Scientist: A phenylalanine sits in a loop of this target, just ahead of a Cys-Pro-Ser-Cys motif. The protein is thioredoxin-like, from the Pyronemataceae, and our binder is an 84-residue helical miniprotein.

Target sequence: MLTPLRPSLRLALRATATATRGFSSTPTPAAVRIFDPITRRDDFHTTTRLATTANTPLIAFWTASFCPSCRSIKPKIMEYLENRDEGLPDIMFCEVELDAQGGNVAELGGRYMISTLPTLLSFQRGEPVQDSRWTDIRAMSKKERIAEWIEEQAKGKGATGNISFGGLFR

Starting binder: NRERERLRERLRQLRKMREKLRRELEESARILAELAREEARRGRKPSKELEEEVEAYAQKIAFLRTLIGGSQVVIAEIKRALQQ

How much of what we know about the pair is experimental?

Colleague: None, since every structure and binding effect here is computed rather than measured. The binder's first helix lies against the target's Met113 and Ser115, while its second reaches from that phenylalanine, Phe66, to the target helix bearing Glu107 and Arg111.

Scientist: One design puts phenylalanine in place of Met17, valine in place of Ile61 and aspartate in place of Ala76. Only Met17 has steady contacts, with the target's Met113 and Ser115. What happens?

Colleague: Together they are expected to enhance affinity greatly, making this the running best. Phe17 keeps those partners and adds the target's Ile114, while Val61 and Asp76 stay clear. The ring may cover the loop better, though this design alone cannot assign credit.

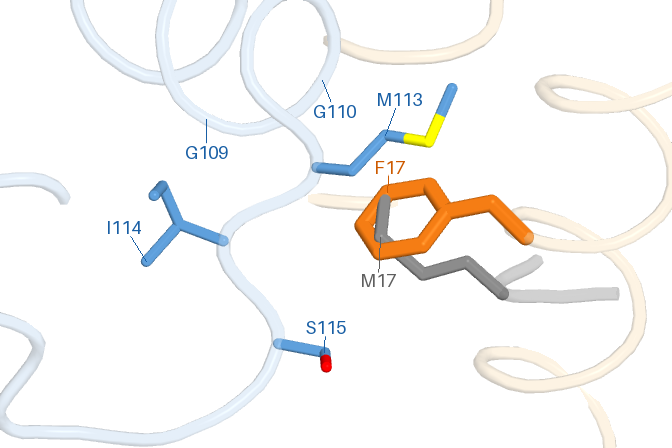
Phenylalanine in place of Met17 near Met113, Ile114 and Ser115, with the old side chain gray, the new one orange and target residues blue. Throughout, dashed lines are the polar contacts of just the one model drawn; some don't hold up in repeat predictions, and the text doesn't count them.

Scientist: What about threonine in place of Leu14, valine in place of Leu21 and isoleucine in place of Glu77? Leu14 rests on the target's Met113, Leu21 grazes Ser115, and Glu77 forms a salt bridge with Arg111 while lying near the like-charged Glu107.

Colleague: That combination is expected to hurt badly. Thr14 hardly reaches Met113, Val21 still grazes Ser115, and Ile77 meets the target's Leu168 and Phe169. Thinner packing and the lost salt bridge could both contribute.

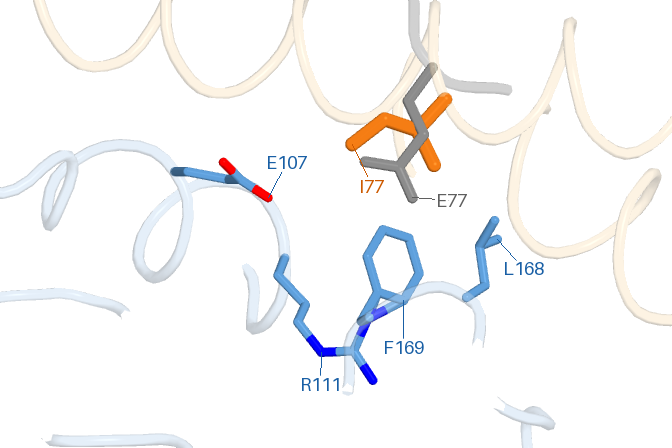
Isoleucine in place of Glu77, with the target's Glu107, Arg111, Leu168 and Phe169.

Scientist: Suppose isoleucine in place of Glu77 comes with methionine in place of Phe17 and histidine in place of Gly70. That glycine lightly touches the target's Ala106 and Glu107.

Colleague: A large reduction in affinity is expected. No reliable bound arrangement emerges, so there are no new contacts to interpret and no single mutation to blame.

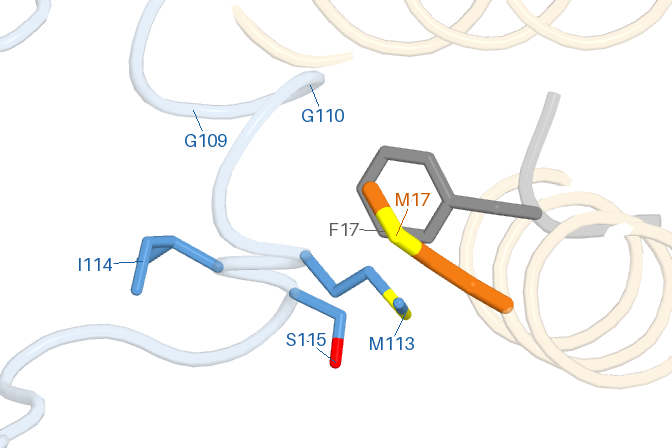
Methionine in place of Phe17, beside the target's Met113, Ile114 and Ser115.

Scientist: And isoleucine in place of Gly70 alone, facing the same Ala106 and Glu107?

Colleague: It is expected to hurt severely. Ile70 packs against both, but the binder's Arg10 loses its hydrogen bond to the target's Arg111, Val74 leaves Arg111, and Phe63 leaves Leu117. Despite some gains elsewhere, I infer that a side chain here wedges the helices apart.

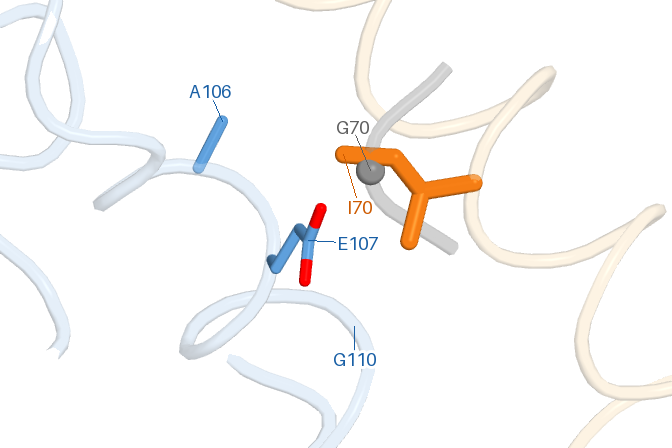
Isoleucine in place of Gly70, facing the target's Ala106, Glu107 and Gly110.

Scientist: The binder's Arg10 bonds to the backbone of the target's Arg111, but also sits near its positive charge. How does aspartate in place of Arg10 fare?

Colleague: Affinity is expected to fall. Asp10 makes no steady contact despite its complementary charge. It is probably too short to pair with Arg111, and it cannot donate a hydrogen bond as arginine does.

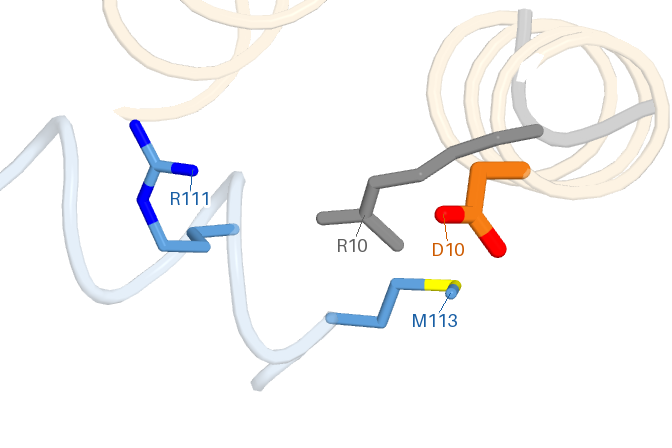
Aspartate in place of Arg10, with the target's Arg111 and Met113.

Scientist: The binder's Phe63 nestles against the target's Phe66, Leu98 and Leu117. What of leucine in place of Phe63?

Colleague: That is expected to reduce affinity. Leu63 holds on to Phe66 and Leu98 but misses Leu117, suggesting that the smaller side chain underfills this hydrophobic patch.

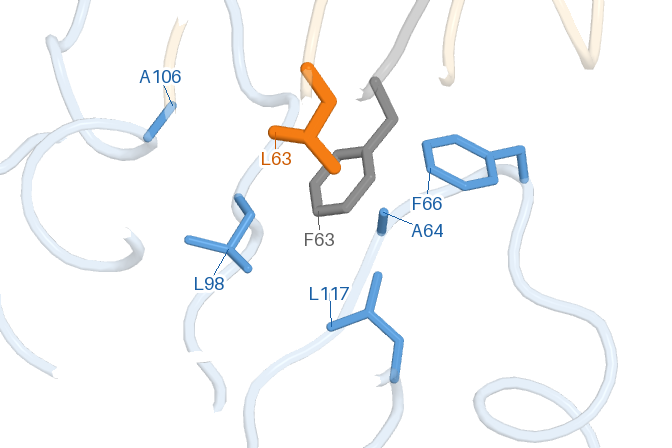
Leucine in place of Phe63, among the target's Phe66, Leu98 and Leu117.

Scientist: Gln59 of the binder also leans on Phe66. Does lysine in place of Gln59 matter?

Colleague: Affinity is expected to stay about the same, so glutamine remains. Lys59 leans on the ring too, presumably because either side chain can offer its methylene groups, whatever its tip.

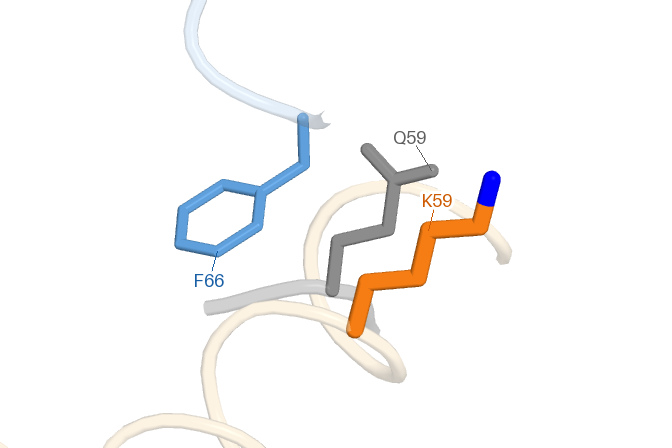
Lysine in place of Gln59, beside the target's Phe66.

Scientist: Take phenylalanine in place of Leu14, where the leucine rests on the target's Met113.

Colleague: The mutation is expected to hurt considerably. Phe14 touches both Met113 and Arg111, but the hydrogen bond from the binder's Arg10 disappears. The bulkier ring may crowd out that polar contact.

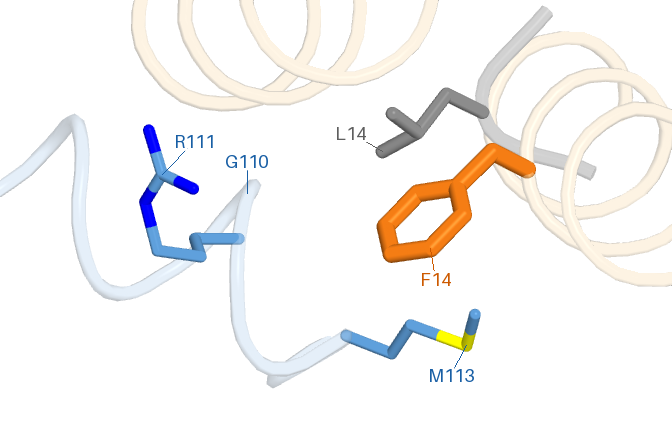
Phenylalanine in place of Leu14, near the target's Gly110, Arg111 and Met113.

Scientist: How about tyrosine in place of Glu77, the binder's salt-bridge partner for Arg111?

Colleague: Expect a steep drop in predicted affinity. Tyr77 finds no lasting contact. Both designs with isoleucine here also fare poorly, which fits the idea that pairing with Arg111 outweighs any repulsion from the target's Glu107.

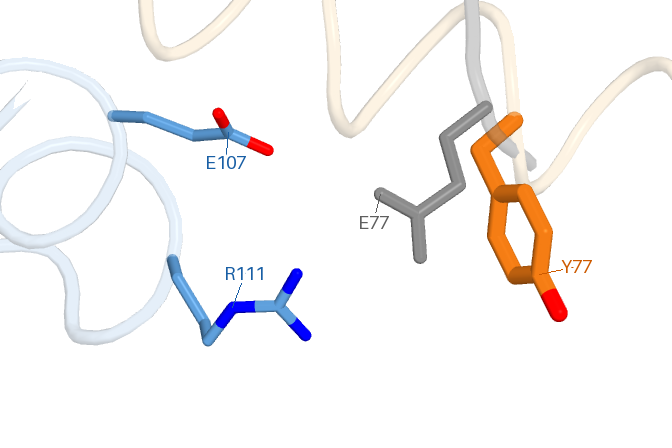
Tyrosine in place of Glu77, with the target's Glu107 and Arg111.

Scientist: What does methionine in place of Phe17 do by itself? The ring lies across the target's Met113, Ile114 and Ser115.

Colleague: It is expected to reduce affinity. Met17 retains Met113 and Ser115 but lets go of Ile114. This isolates a contribution from phenylalanine, likely through its broader surface, without showing that it explains the whole earlier gain.

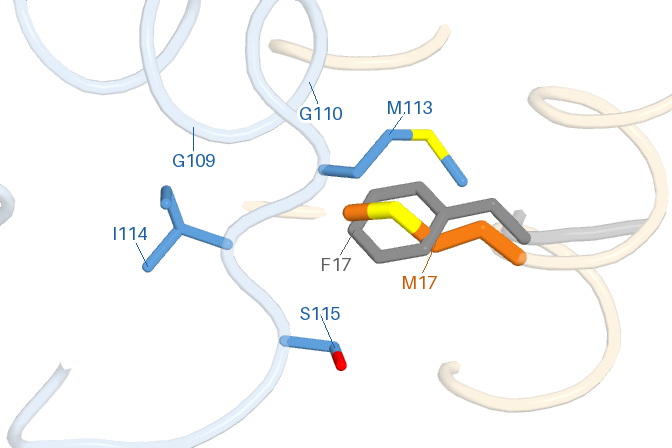
Methionine in place of Phe17 as a single mutation, along the target's Met113, Ile114 and Ser115.

Scientist: Consider lysine in place of Phe17, leucine in place of Thr66 and glutamine in place of Ser71. The binder's Thr66 brushes the target's Ala106, and Ser71 brushes Gly110.

Colleague: The trio is expected to hurt heavily, and the binder has no dependable placement on the target. A charge where the ring lay, or extra bulk against the target helix, might be responsible, but they can't be separated.

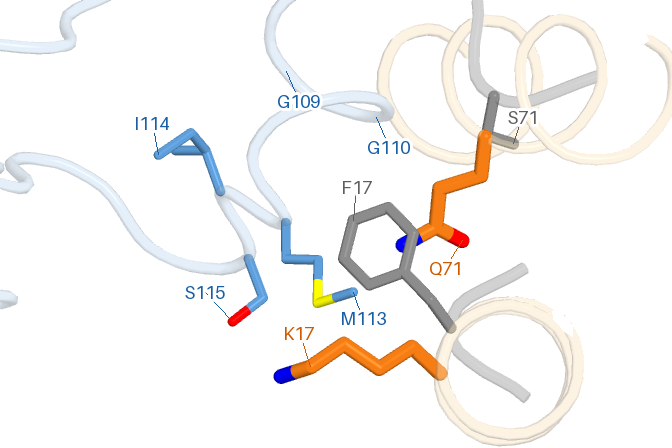
Lysine in place of Phe17 and glutamine in place of Ser71, near the target's Gly109, Gly110 and Met113.

Scientist: And alanine in place of Phe17, against that stretch from Met113 to Ser115?

Colleague: Affinity is expected to drop sharply. Ala17 scarcely reaches Met113 and Ser115, although the binder's Leu21 now packs against Ser115. The order of phenylalanine, methionine, then alanine suggests that this position rewards nonpolar coverage.

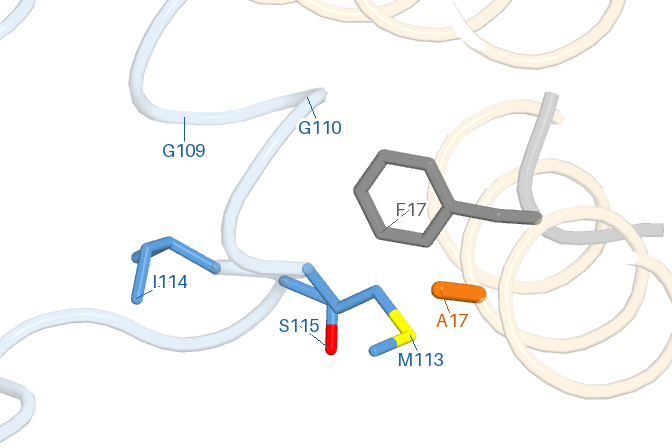
Alanine in place of Phe17, opposite the target's Met113, Ile114 and Ser115.

Scientist: The binder's Leu67 sits on the target's Gly109. What follows from tyrosine in place of Leu67?

Colleague: It is expected to help, and becomes the running best. Tyr67 packs against Leu98, Ala106 and Gly109 and hydrogen-bonds to the backbone of Gly109 and Ile114, though the binder's Phe63 slips off Leu117. Tyrosine probably suits the spot because its ring covers nonpolar surface while its hydroxyl can both donate and accept hydrogen bonds.

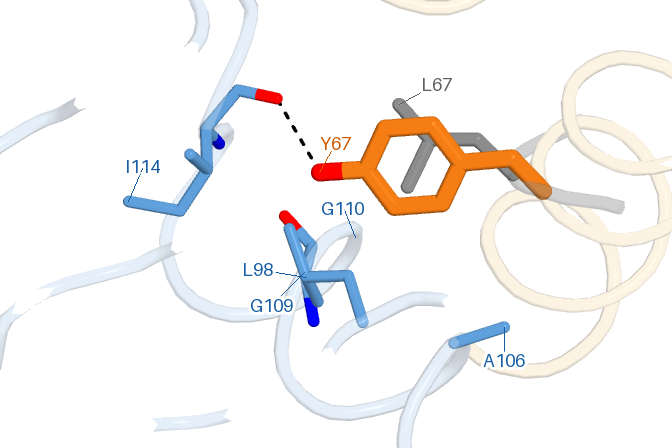
Tyrosine in place of Leu67, among the target's Leu98, Ala106, Gly109 and Ile114.

Scientist: Lys60 of the binder lies against the target's Phe66. How does tyrosine in place of Lys60 compare?

Colleague: That one is expected to hurt. Tyr60 still meets Phe66, but the binder's Lys20 loses its packing and hydrogen bond with the target's Ser115. The ring may shift the binder without gaining a new partner.

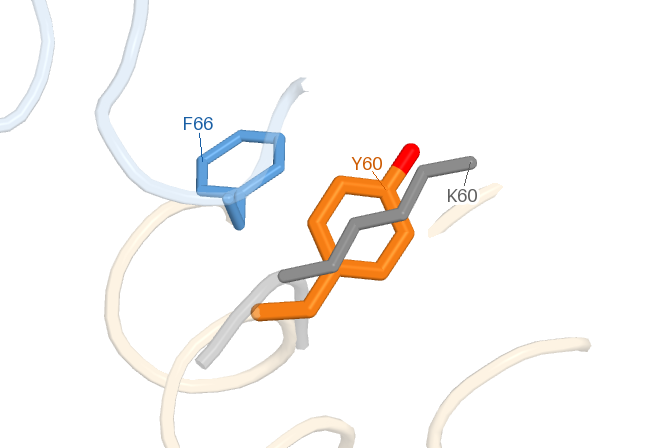
Tyrosine in place of Lys60, beside the target's Phe66.

Scientist: And arginine in place of Lys60, next to the same Phe66?

Colleague: Although the charge is kept, it is expected to reduce affinity substantially. Arg60 makes only glancing contact with the ring. Lysine's slimmer chain may fit better than either replacement, but the contacts don't explain so large a loss.

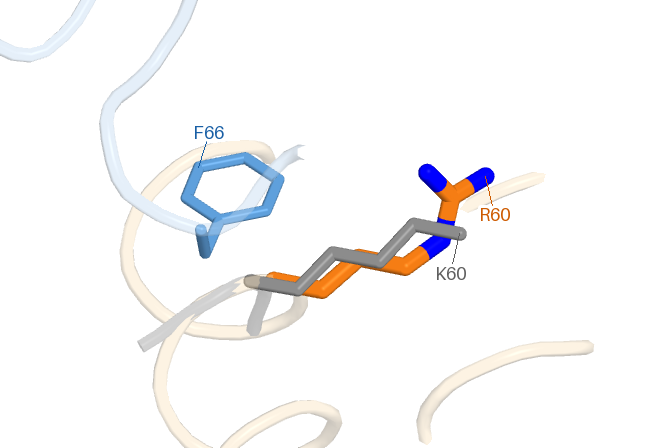
Arginine in place of Lys60, near the target's Phe66.

Scientist: The binder's Glu9 has no steady partner on the target. What about arginine in place of Glu9?

Colleague: No appreciable change in affinity is expected, and glutamate stays. Arg9 finds no partner either, so the reversed charge is probably too remote to matter.

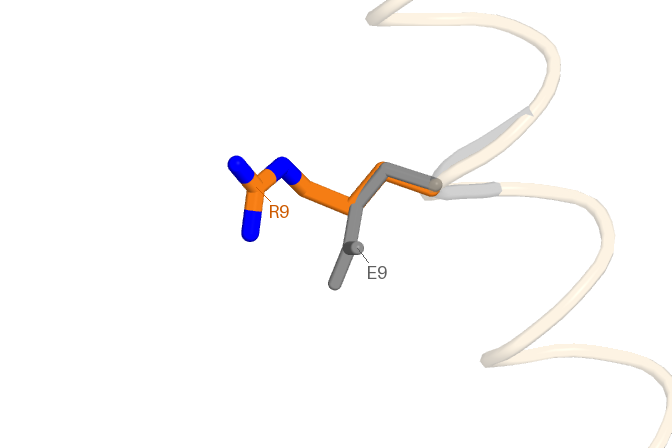
Arginine in place of Glu9, with the old binder laid onto the new pose and no target residue close enough to draw.

Scientist: What does valine in place of Gly70 do, where the glycine skims the target's Ala106 and Glu107?

Colleague: Valine is expected to reduce affinity. It packs against both, and the binder's Lys20 gains a hydrogen bond to Thr116, but Tyr67 comes away from Leu98 and Val74 from Arg111. As with isoleucine, added bulk seems to disturb the fit nearby.

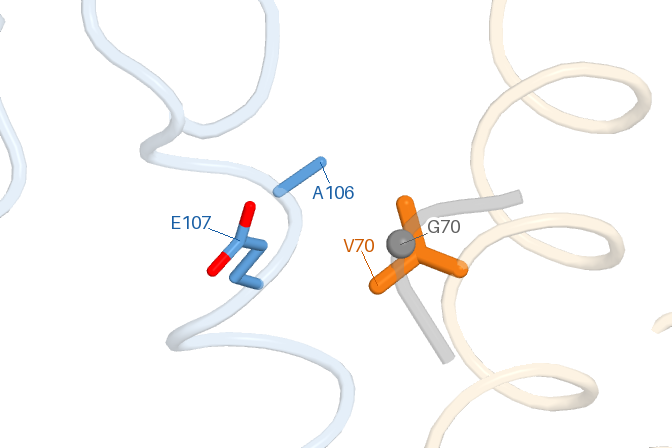
Valine in place of Gly70, facing the target's Ala106 and Glu107.

Scientist: The binder's Ala56 only just reaches the target's Phe66. What of tyrosine in place of Ala56?

Colleague: This is expected to enhance affinity, and it is carried forward. Tyr56 packs against Phe66 and Pro68, and the binder's Phe63 regains Leu117. Aromatic rings stack well on proline and on one another, which plausibly extends the interface at this edge.

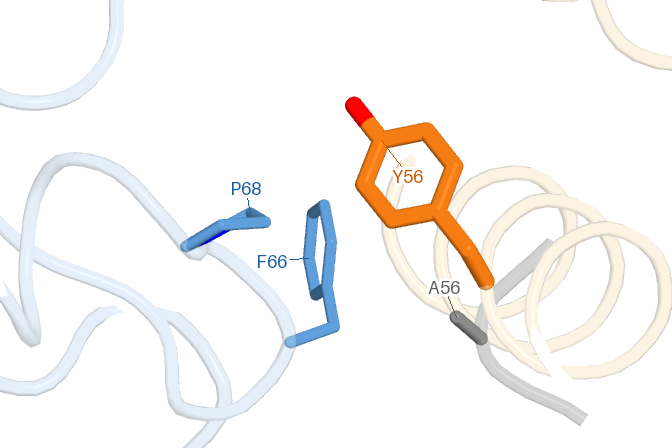
Tyrosine in place of Ala56, against the target's Phe66 and Pro68.

Scientist: Which design is best overall?

Colleague: That one, with Phe17, Tyr56, Val61, Tyr67 and Asp76. Its modelled interface is confident, and its affinity is expected to be far greater than the starting binder's.

Final binder: NRERERLRERLRQLRKFREKLRRELEESARILAELAREEARRGRKPSKELEEEVEYYAQKVAFLRTYIGGSQVVIDEIKRALQQ

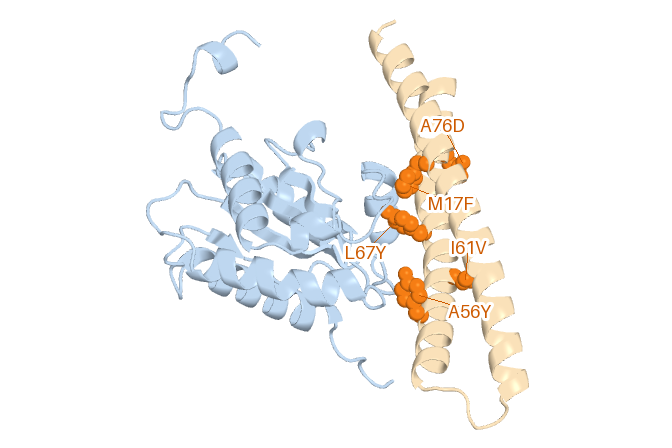
The whole final complex, with the target pale blue, the binder pale orange and side chains that differ from the start as orange spheres.

Scientist: So what does this target want from a binder?

Colleague: The predictions favor aromatic side chains at particular binder positions: Phe17 over the target's Met113 to Ser115, Phe63 against Phe66, Leu98 and Leu117, Tyr56 on Phe66 and Pro68, and Tyr67 where it can both pack and bond to the backbone. Around them, they favor Leu14 on Met113, Lys60 beside Phe66, and Arg10 bonding to the backbone of Arg111. Glu77 also seems worth keeping, although its salt bridge is not among the final model's steady contacts. Positions 9 and 59 tolerate the substitutions tried.

They disfavor shrinking binder residues 17 or 63, enlarging 14 or 60, and putting an acid at 10. Position 70 does best as glycine, apparently because it lets the binder's second helix settle close to the target.